Target, phage replication protein O from Glaesserella parasuis (possibly a single domain): MKCEQHSAKPEKIKSPPMDYQAVADLYNQANQNSGSRLPMVEKINDARRKGIKKLMAELREPSLECAELYFNALFASLRPFHTGENGGWVANFDWAIRPATVLKVREGAL

Starting design, a 76-residue minibinder: QKLKDSKKDIKKFLEIIADFLKDILENLKADDPDRVMEKLSLKYNKRFKTLPESFRKRNKKIFQSIKSEAFDLMLQ

Predicted structure:
């Protein structure tokens, strides 16, 4: 995985629609790989599309590679609070893609 | 009688829910909602455990749903 290789390749084309389903699929794969502890993404509404745009802008690069690394780190960082083991709230995709959550995972503060 | 015990337990449960929702309303714009959510989850799970075990088993799912809905509002 080469997210650390930040080549000077231009990222100038932002006009085409982002592949929102690919991002959701990466989340679902990371979730499954960690034991399916959180709800899967089944549908991508307008709010989720906006959230995915914010996620991609928060990553080191707006790439599927960086999204995959982030989701793997996220699922490795979950605590009983996030998985509902303490009762009440279970984390979900909408929480996972918030820039504040990205920052917490990056800083080891989740 | 089952129903009589349920009314007393229901009243206590409603008081727990009302207090929880008041705390949610007071914290809707918290700078770090994750930490507030975790603090409130621990506080009110502890209060829920003061109810009889049979009542808790019957009502755990609805209590979890109420907390989940309220926490989702905090994250918006």
């Amino acid at each position: 995985m080469k997210c650390e290789q930040h080549s000077a390749k231009p990222e100038k084309i932002k006009s085409p629609p982002m592949d929102y389903q690919a991002v959701a699929d990466l989340y679902n794969q990371a979730n499954q790989n960690s034991g399916s502890r959180l709800p899967m993404v089944e549908k991508i509404n307008d709010a989720r599309r906006k959230g995915i745009k914010k996620l991609m802008a928060e990553l080191r690069e707006p790439s599927l590679e960086c999204a995959e690394l982030y989701f793997n780190a996220l699922f490795a960082s979950l605590r009983p609070f996030h998985t509902g083991e303490n009762g009440g709230w279970v984390a979900n995709f909408d929480w996972a893609i918030r820039p504040a959550t990205v920052l917490k995972v990056r800083e080891g503060a989740l | 009688q089952k129903l009589k015990d349920s009314k007393k337990d229901i009243k206590k449960f409603l008081e727990i829910i009302a207090d929880f929702l008041k705390d949610i309303l007071e914290n809707l714009k918290a700078d770090d909602p994750d930490r507030v959510m975790e603090k409130l989850s621990l506080k009110y799970n502890k209060r829920f455990k003061t109810l009889p075990e049979s009542f808790r088993k019957r009502n755990k799912k609805i209590f979890q749903s109420i907390k989940s809905e309220a926490f989702d509002l905090m994250l918006q």

The site comprised the target's helical residues F81, W95 and K104 and loop residues R79, N86 to V90, N92, R98, A109 and L110. On the starting binder, M37, F71 and L75 lay against the site's aromatic rings, D32 and E38 formed salt bridges, and S41 and N45 hydrogen-bonded to loop backbone. All structures and binding effects described here came from computation, not experiment.

Round 1 made D32N/F71Y and was predicted to destabilize the complex severely. No reliable binding pose emerged. The binder's loop residue D32 had formed a salt bridge with target K104, and F71, in helix 3, had rested on target W89. Asparagine removed the charge and tyrosine added a hydroxyl to a nonpolar contact, so either could have been responsible.

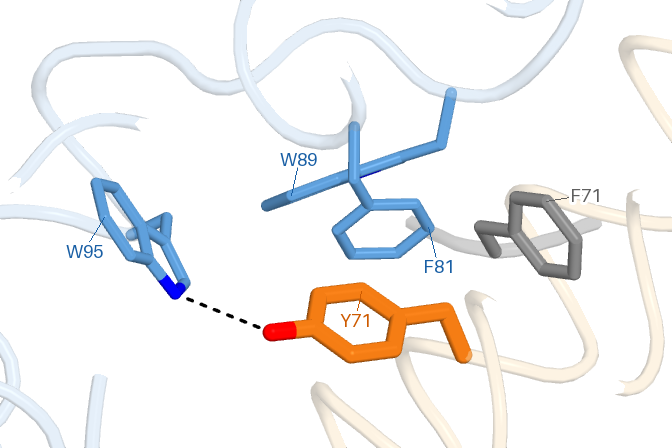
F71Y is shown with target F81, W89 and W95, with the old side chain gray, the new one orange and target residues blue. Each close-up shows one of several predicted models, with close polar atoms joined by dashes; a bond that most other predictions lack is treated as absent in the text.

In round 2, E38I/S41A/Q64R was expected to reduce affinity sharply, and the binder's placement was again uncertain. In helix 2, isoleucine could not keep E38's salt bridge to target R79, nor alanine S41's hydrogen bond to the target G87 backbone. Arginine also brought length and charge to a helix 3 position beside target G88.

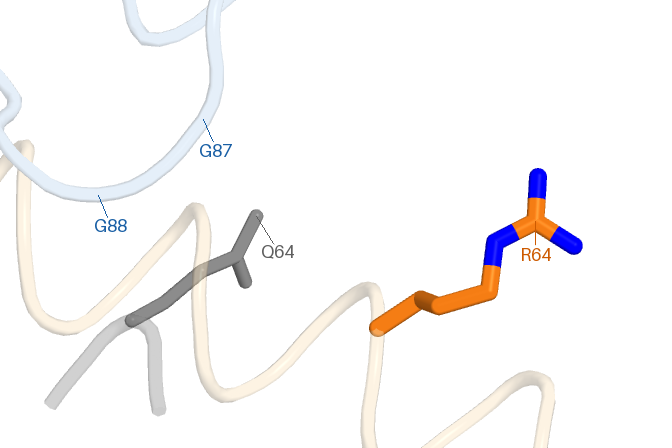
Q64R, laid onto the earlier design's pose, is shown with target G87 and G88.

With M37I/S41H in round 3, predicted binding was reduced. M37, in helix 2, had spanned target F81 and W89, whereas the shorter, branched isoleucine reached only F81. Histidine kept the hydrogen bond to target G87 and leaned on N86 and G87, but the binder's N45 lost its bonds to that backbone, perhaps crowded by the ring.

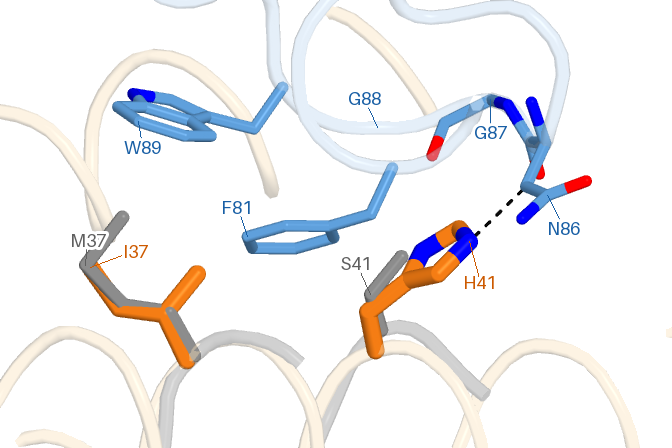
S41H and M37I are shown with target F81, N86, G87, G88 and W89.

Round 4, Q64H/F71V, was predicted to diminish binding. Histidine touched target G87 as well as G88, and valine still met W89. Elsewhere, the binder's N45 lost its bond to target G87, K67 left G88 and L75 left W95, suggesting that helix 3 sat less snugly.

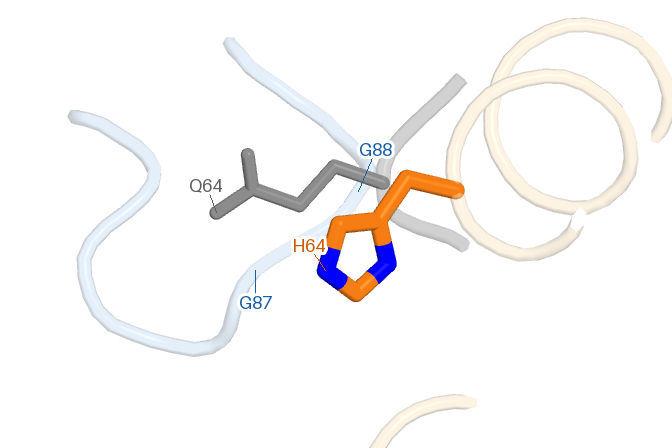
Q64H is shown with target G87 and G88.

M37L/E38F/L75W, in round 5, was expected to reduce affinity greatly and gave no dependable pose. Phenylalanine could not pair with target R79 as E38 had. The other mutations reshaped the binder's contacts with the target's rings, M37 with F81 and W89, and L75 with W89 and W95, where a tryptophan may have been too bulky.

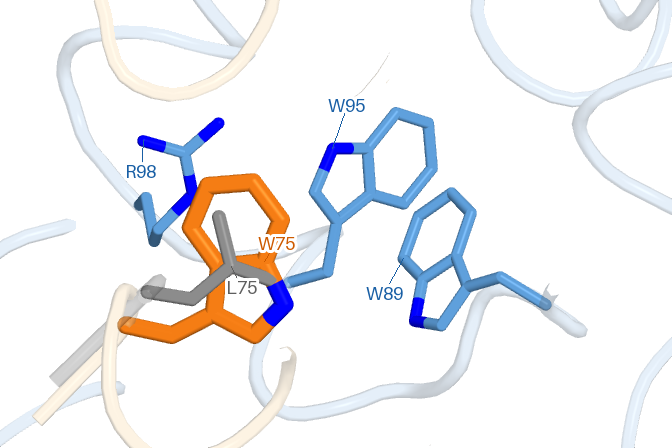
L75W is shown with target W89, W95 and R98.

Round 6 tried R35V/S41P/L75K, which was predicted to destabilize the complex heavily, leaving the pose unresolved. The binder's R35 had sat near the like charges of target R79 and K104, but had also hydrogen-bonded to the A109 backbone. Valine gave up that bond, proline risked kinking helix 2, and lysine put a charge where leucine had met the target's tryptophans.

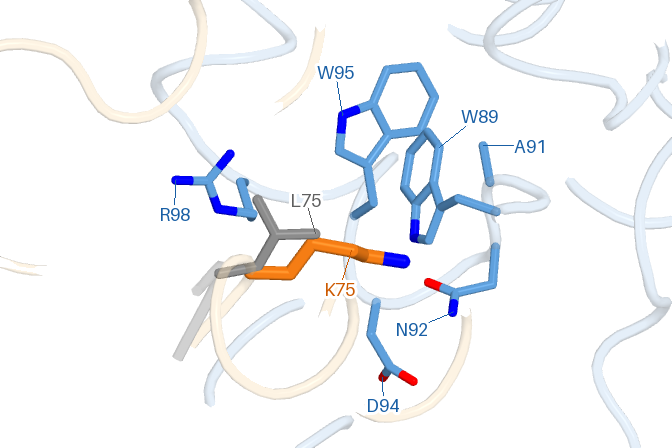
L75K, laid onto the earlier design's pose, is shown with target W89, A91, N92, D94, W95 and R98.

Predicted binding was reduced by D32L/D72V in round 7. Leucine only grazed target K104, while valine, like the aspartate before it in helix 3, hardly met W89. The binder's D34 took over the K104 salt bridge and gained contacts with target F81 and H82, but lost its hydrogen bond to W95. The rearrangement apparently did not make up for the losses.

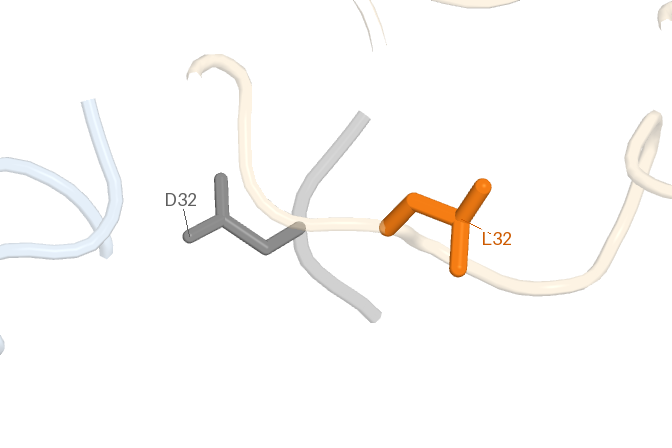
D32L is shown with the old binder laid onto the new pose, with no target residue near enough to draw.

Round 8, P33K/F71M, left predicted binding essentially unchanged. Neither proline nor lysine at binder position 33, in helix 2, held a steady contact. Methionine lay against target W89 as phenylalanine had, suggesting that this contact did not require a ring. The mutations were not kept.

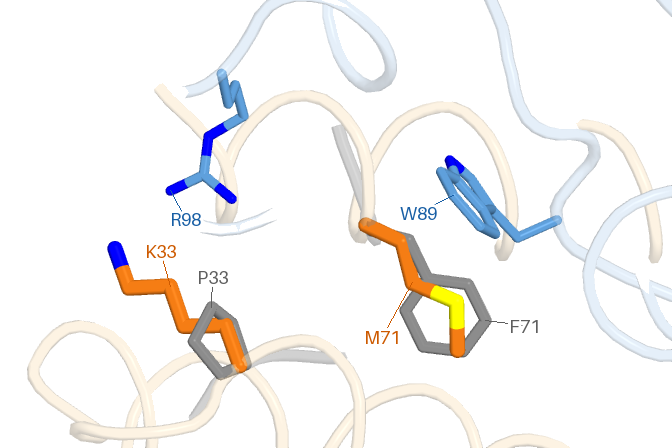
F71M and P33K are shown with target W89 and R98.

L75A, in round 9, was expected to have little effect on affinity. Alanine gave up leucine's contacts with target W89 and W95 and merely brushed R98, and the binder's S41 lost its bond to G87. However, binder K67 now reached W89 and F71 reached W95, which may have compensated. The starting design remained the running best.

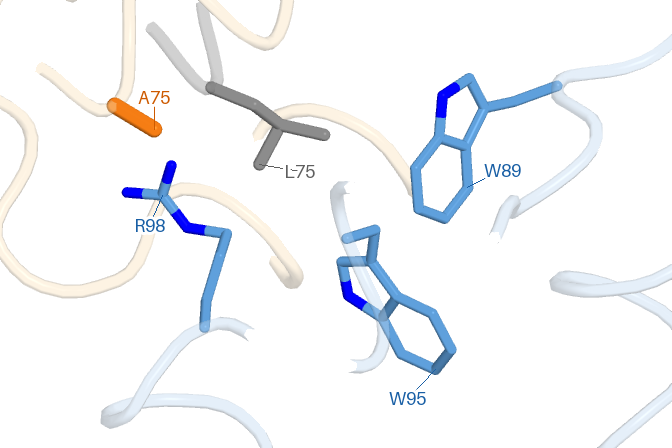
L75A is shown with target W89, W95 and R98.

Round 10 combined P33F/E38L/F71M and was predicted to diminish binding. The pose shifted, with the new phenylalanine against target W89, W95 and R98, and methionine against W89, V90 and N92. Leucine kept the contact with target F81 but not the R79 salt bridge, and the binder's R35 lost its bond to A109. The added nonpolar contact seemingly did not repay these polar losses.

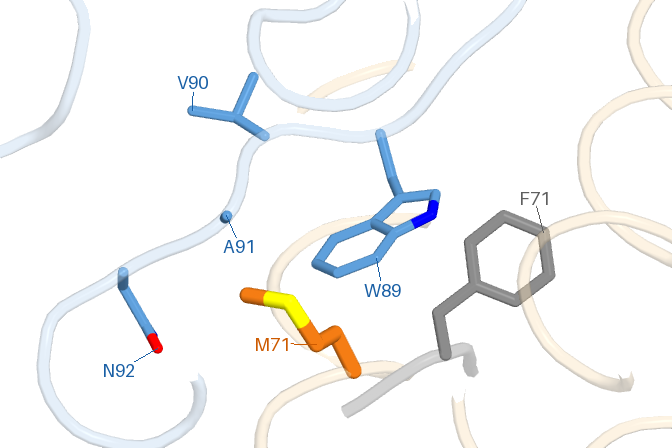
F71M is shown with target W89, V90, A91 and N92.

In round 11, N45L was predicted to stabilize the complex, and it became the running best. Asparagine, in helix 2, had hydrogen-bonded to the backbone of target N86 and G87; leucine rested against N86 instead. The binder's S41 also lost its bond to G87. Exposed hydrogen bonds compete with water, so covering this loop with a nonpolar side chain may have been worth more.

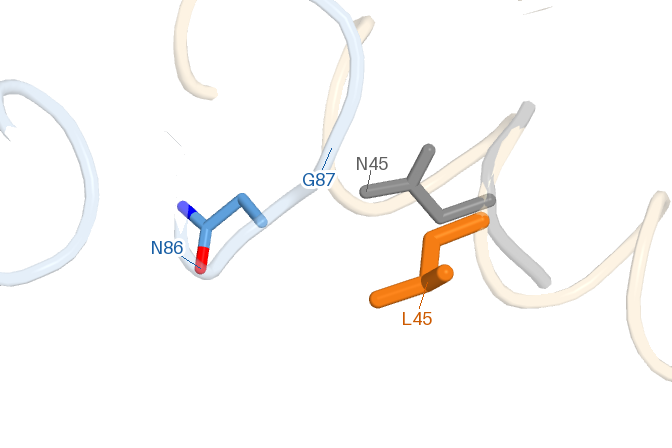
N45L is shown with target N86 and G87.

Round 12 added L25D/S68Q, and predicted binding was improved, so both were carried forward. S68, in helix 3, had met target G88 through a backbone-to-backbone hydrogen bond. The longer glutamine lay along target W89 and bonded to the V90 backbone. That offered the more visible explanation, since position 25 in helix 1 had no steady target contact, but neither mutation was tested alone.

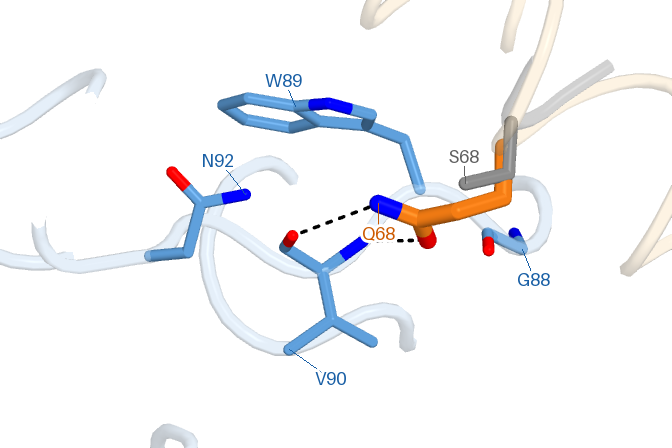
S68Q is shown with target G88, W89, V90 and N92.

With Q64E in round 13, predicted binding was about the same, and the running best stood. The side chain's contact moved from target G88 to G87. Glutamate is close to glutamine in size, and these glycines offered its charge no partner.

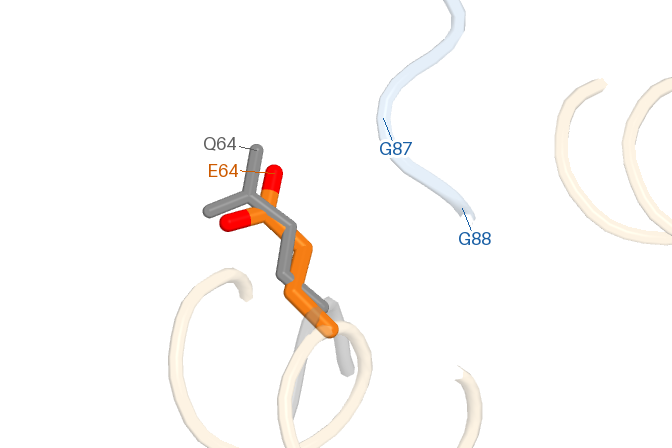
Q64E is shown with target G87 and G88.

P33K/S41D was expected to enhance affinity in round 14 and became the running best. Serine had by then only skimmed target F81 and N86, whereas aspartate settled against F81. Lysine lightly touched target R98. The binder's Q64 gained contact with target G87, while K67 lost a hydrogen bond to it. A closer fit at position 41 was plausible, though the two mutations could not be separated.

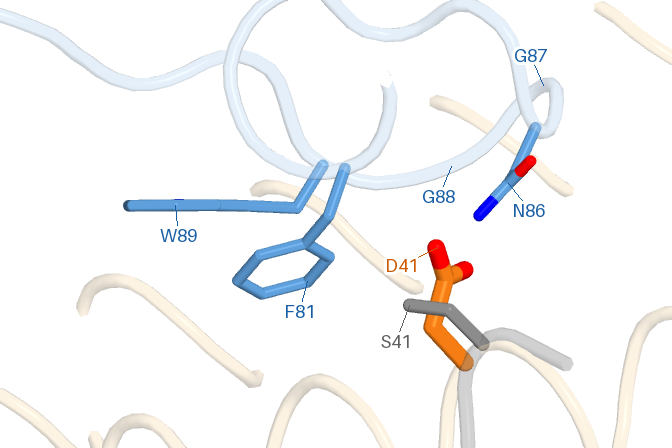
S41D is shown with target F81, N86, G87, G88 and W89.

Round 15, E15K/K67I/F71L, was predicted to boost binding, and all three mutations were kept. Lysine at 67 had touched target G88, while isoleucine covered W89 too, and leucine at 71 preserved the W89 contact. Position 15, in helix 1, stayed clear of the target. The binder's D34 gained a salt bridge to target R98, D41 bonded to the W89 backbone and L45 reached G88, although L75 left W89 and lost a backbone bond to R98, and Q64 left G87. Aliphatic side chains around the tryptophan may have seated the whole loop better.

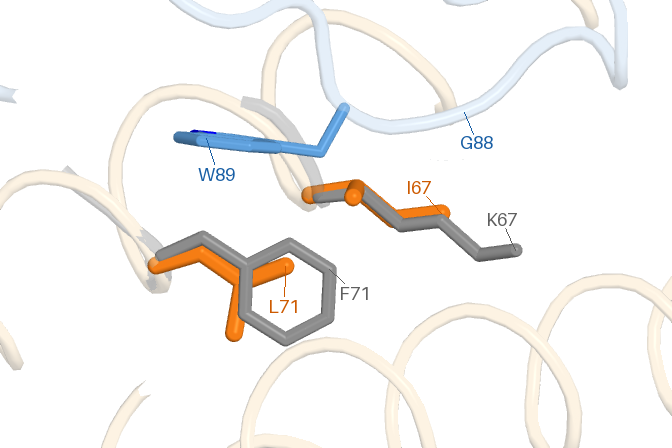
K67I and F71L are shown with target G88 and W89.

In round 16, E38D/L45T was expected to reduce affinity. Aspartate retained both the salt bridge to target R79 and the F81 contact. Threonine, however, touched only target G87, where leucine had covered N86 through G88. The binder's D41 moved from F81 toward the glycines, and Q64 lost its bond to G88. Thinner coverage of the loop was one likely cost.

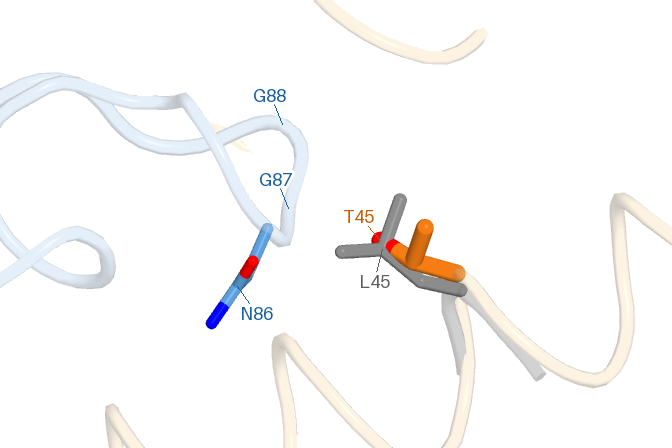
L45T is shown with target N86, G87 and G88.

Round 17, L45H/D72Y, was predicted to destabilize the complex markedly. Histidine likewise met only target G87. The binder's D72 had been hydrogen-bonding to target W89 and N92; tyrosine lay against both and bonded to N92 and the V90 backbone. Yet binder I67 lost G88 and W89, and Q64 lost its G88 bond, as though the larger ring had levered helix 3 off the loop.

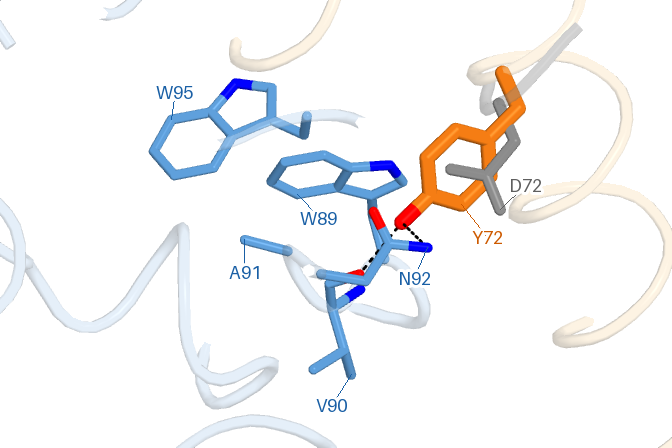
D72Y is shown with target W89, V90, A91, N92 and W95.

Predicted binding was greatly reduced by M37V/D41Y/L75F in round 18. Valine, like isoleucine earlier, reached target F81 but not W89. Tyrosine spread over target F81, N86 and G88, trading aspartate's bond to the W89 backbone for one to N86, while the binder's L45 lost G88. Phenylalanine added W89 to leucine's contacts with W95 and R98. The extra ring contacts apparently could not replace the earlier fit.

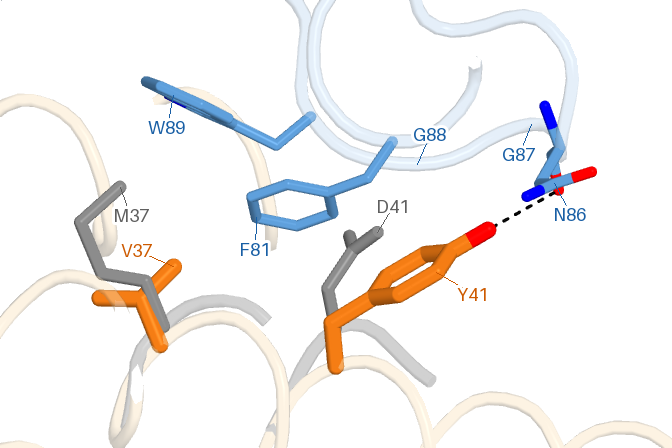
D41Y and M37V are shown with target F81, N86, G87, G88 and W89.

The overall best came from round 15 and carried E15K/L25D/P33K/S41D/N45L/K67I/S68Q/F71L. Its modelled interface was confident, and it was expected to enhance affinity greatly over the start.

Final design: QKLKDSKKDIKKFLKIIADFLKDIDENLKADDKDRVMEKLDLKYLKRFKTLPESFRKRNKKIFQSIIQEALDLMLQ

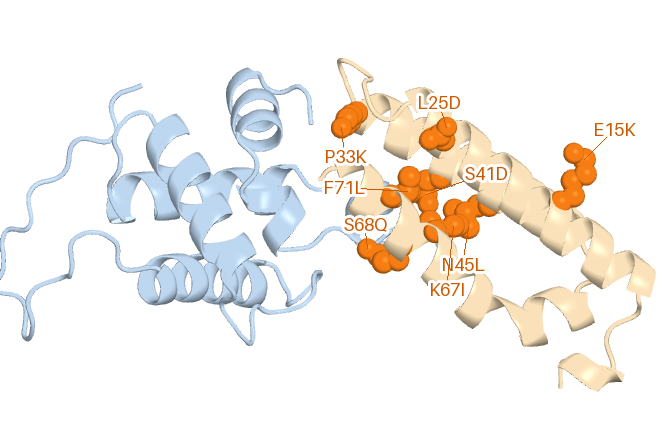
The whole final complex is shown with the target pale blue, the binder pale orange and side chains that differ from the start as orange spheres.

The predictions favored a binder that enclosed target W89 and the loop before it with medium-sized nonpolar side chains: methionine at 37 spanning F81 and W89, leucine at 45 over N86 to G88, isoleucine at 67 and leucine at 71. Binder D41, Q64, Q68 and D72 supplied hydrogen bonds along the loop, while acidic residues at 32, 34 and 38 paired with target K104, R98 and R79, respectively. Positions 64 and 75 had some latitude, accepting glutamate and alanine.

The predictions disfavored designs that removed the acid at 32 or 38, replaced M37, put threonine or histidine at 45, or introduced rings at 41, 72 or 75. Those changes all came in combinations, so each warning remained an inference. Among the nonpolar side chains, only leucine at 45 showed a predicted benefit on its own.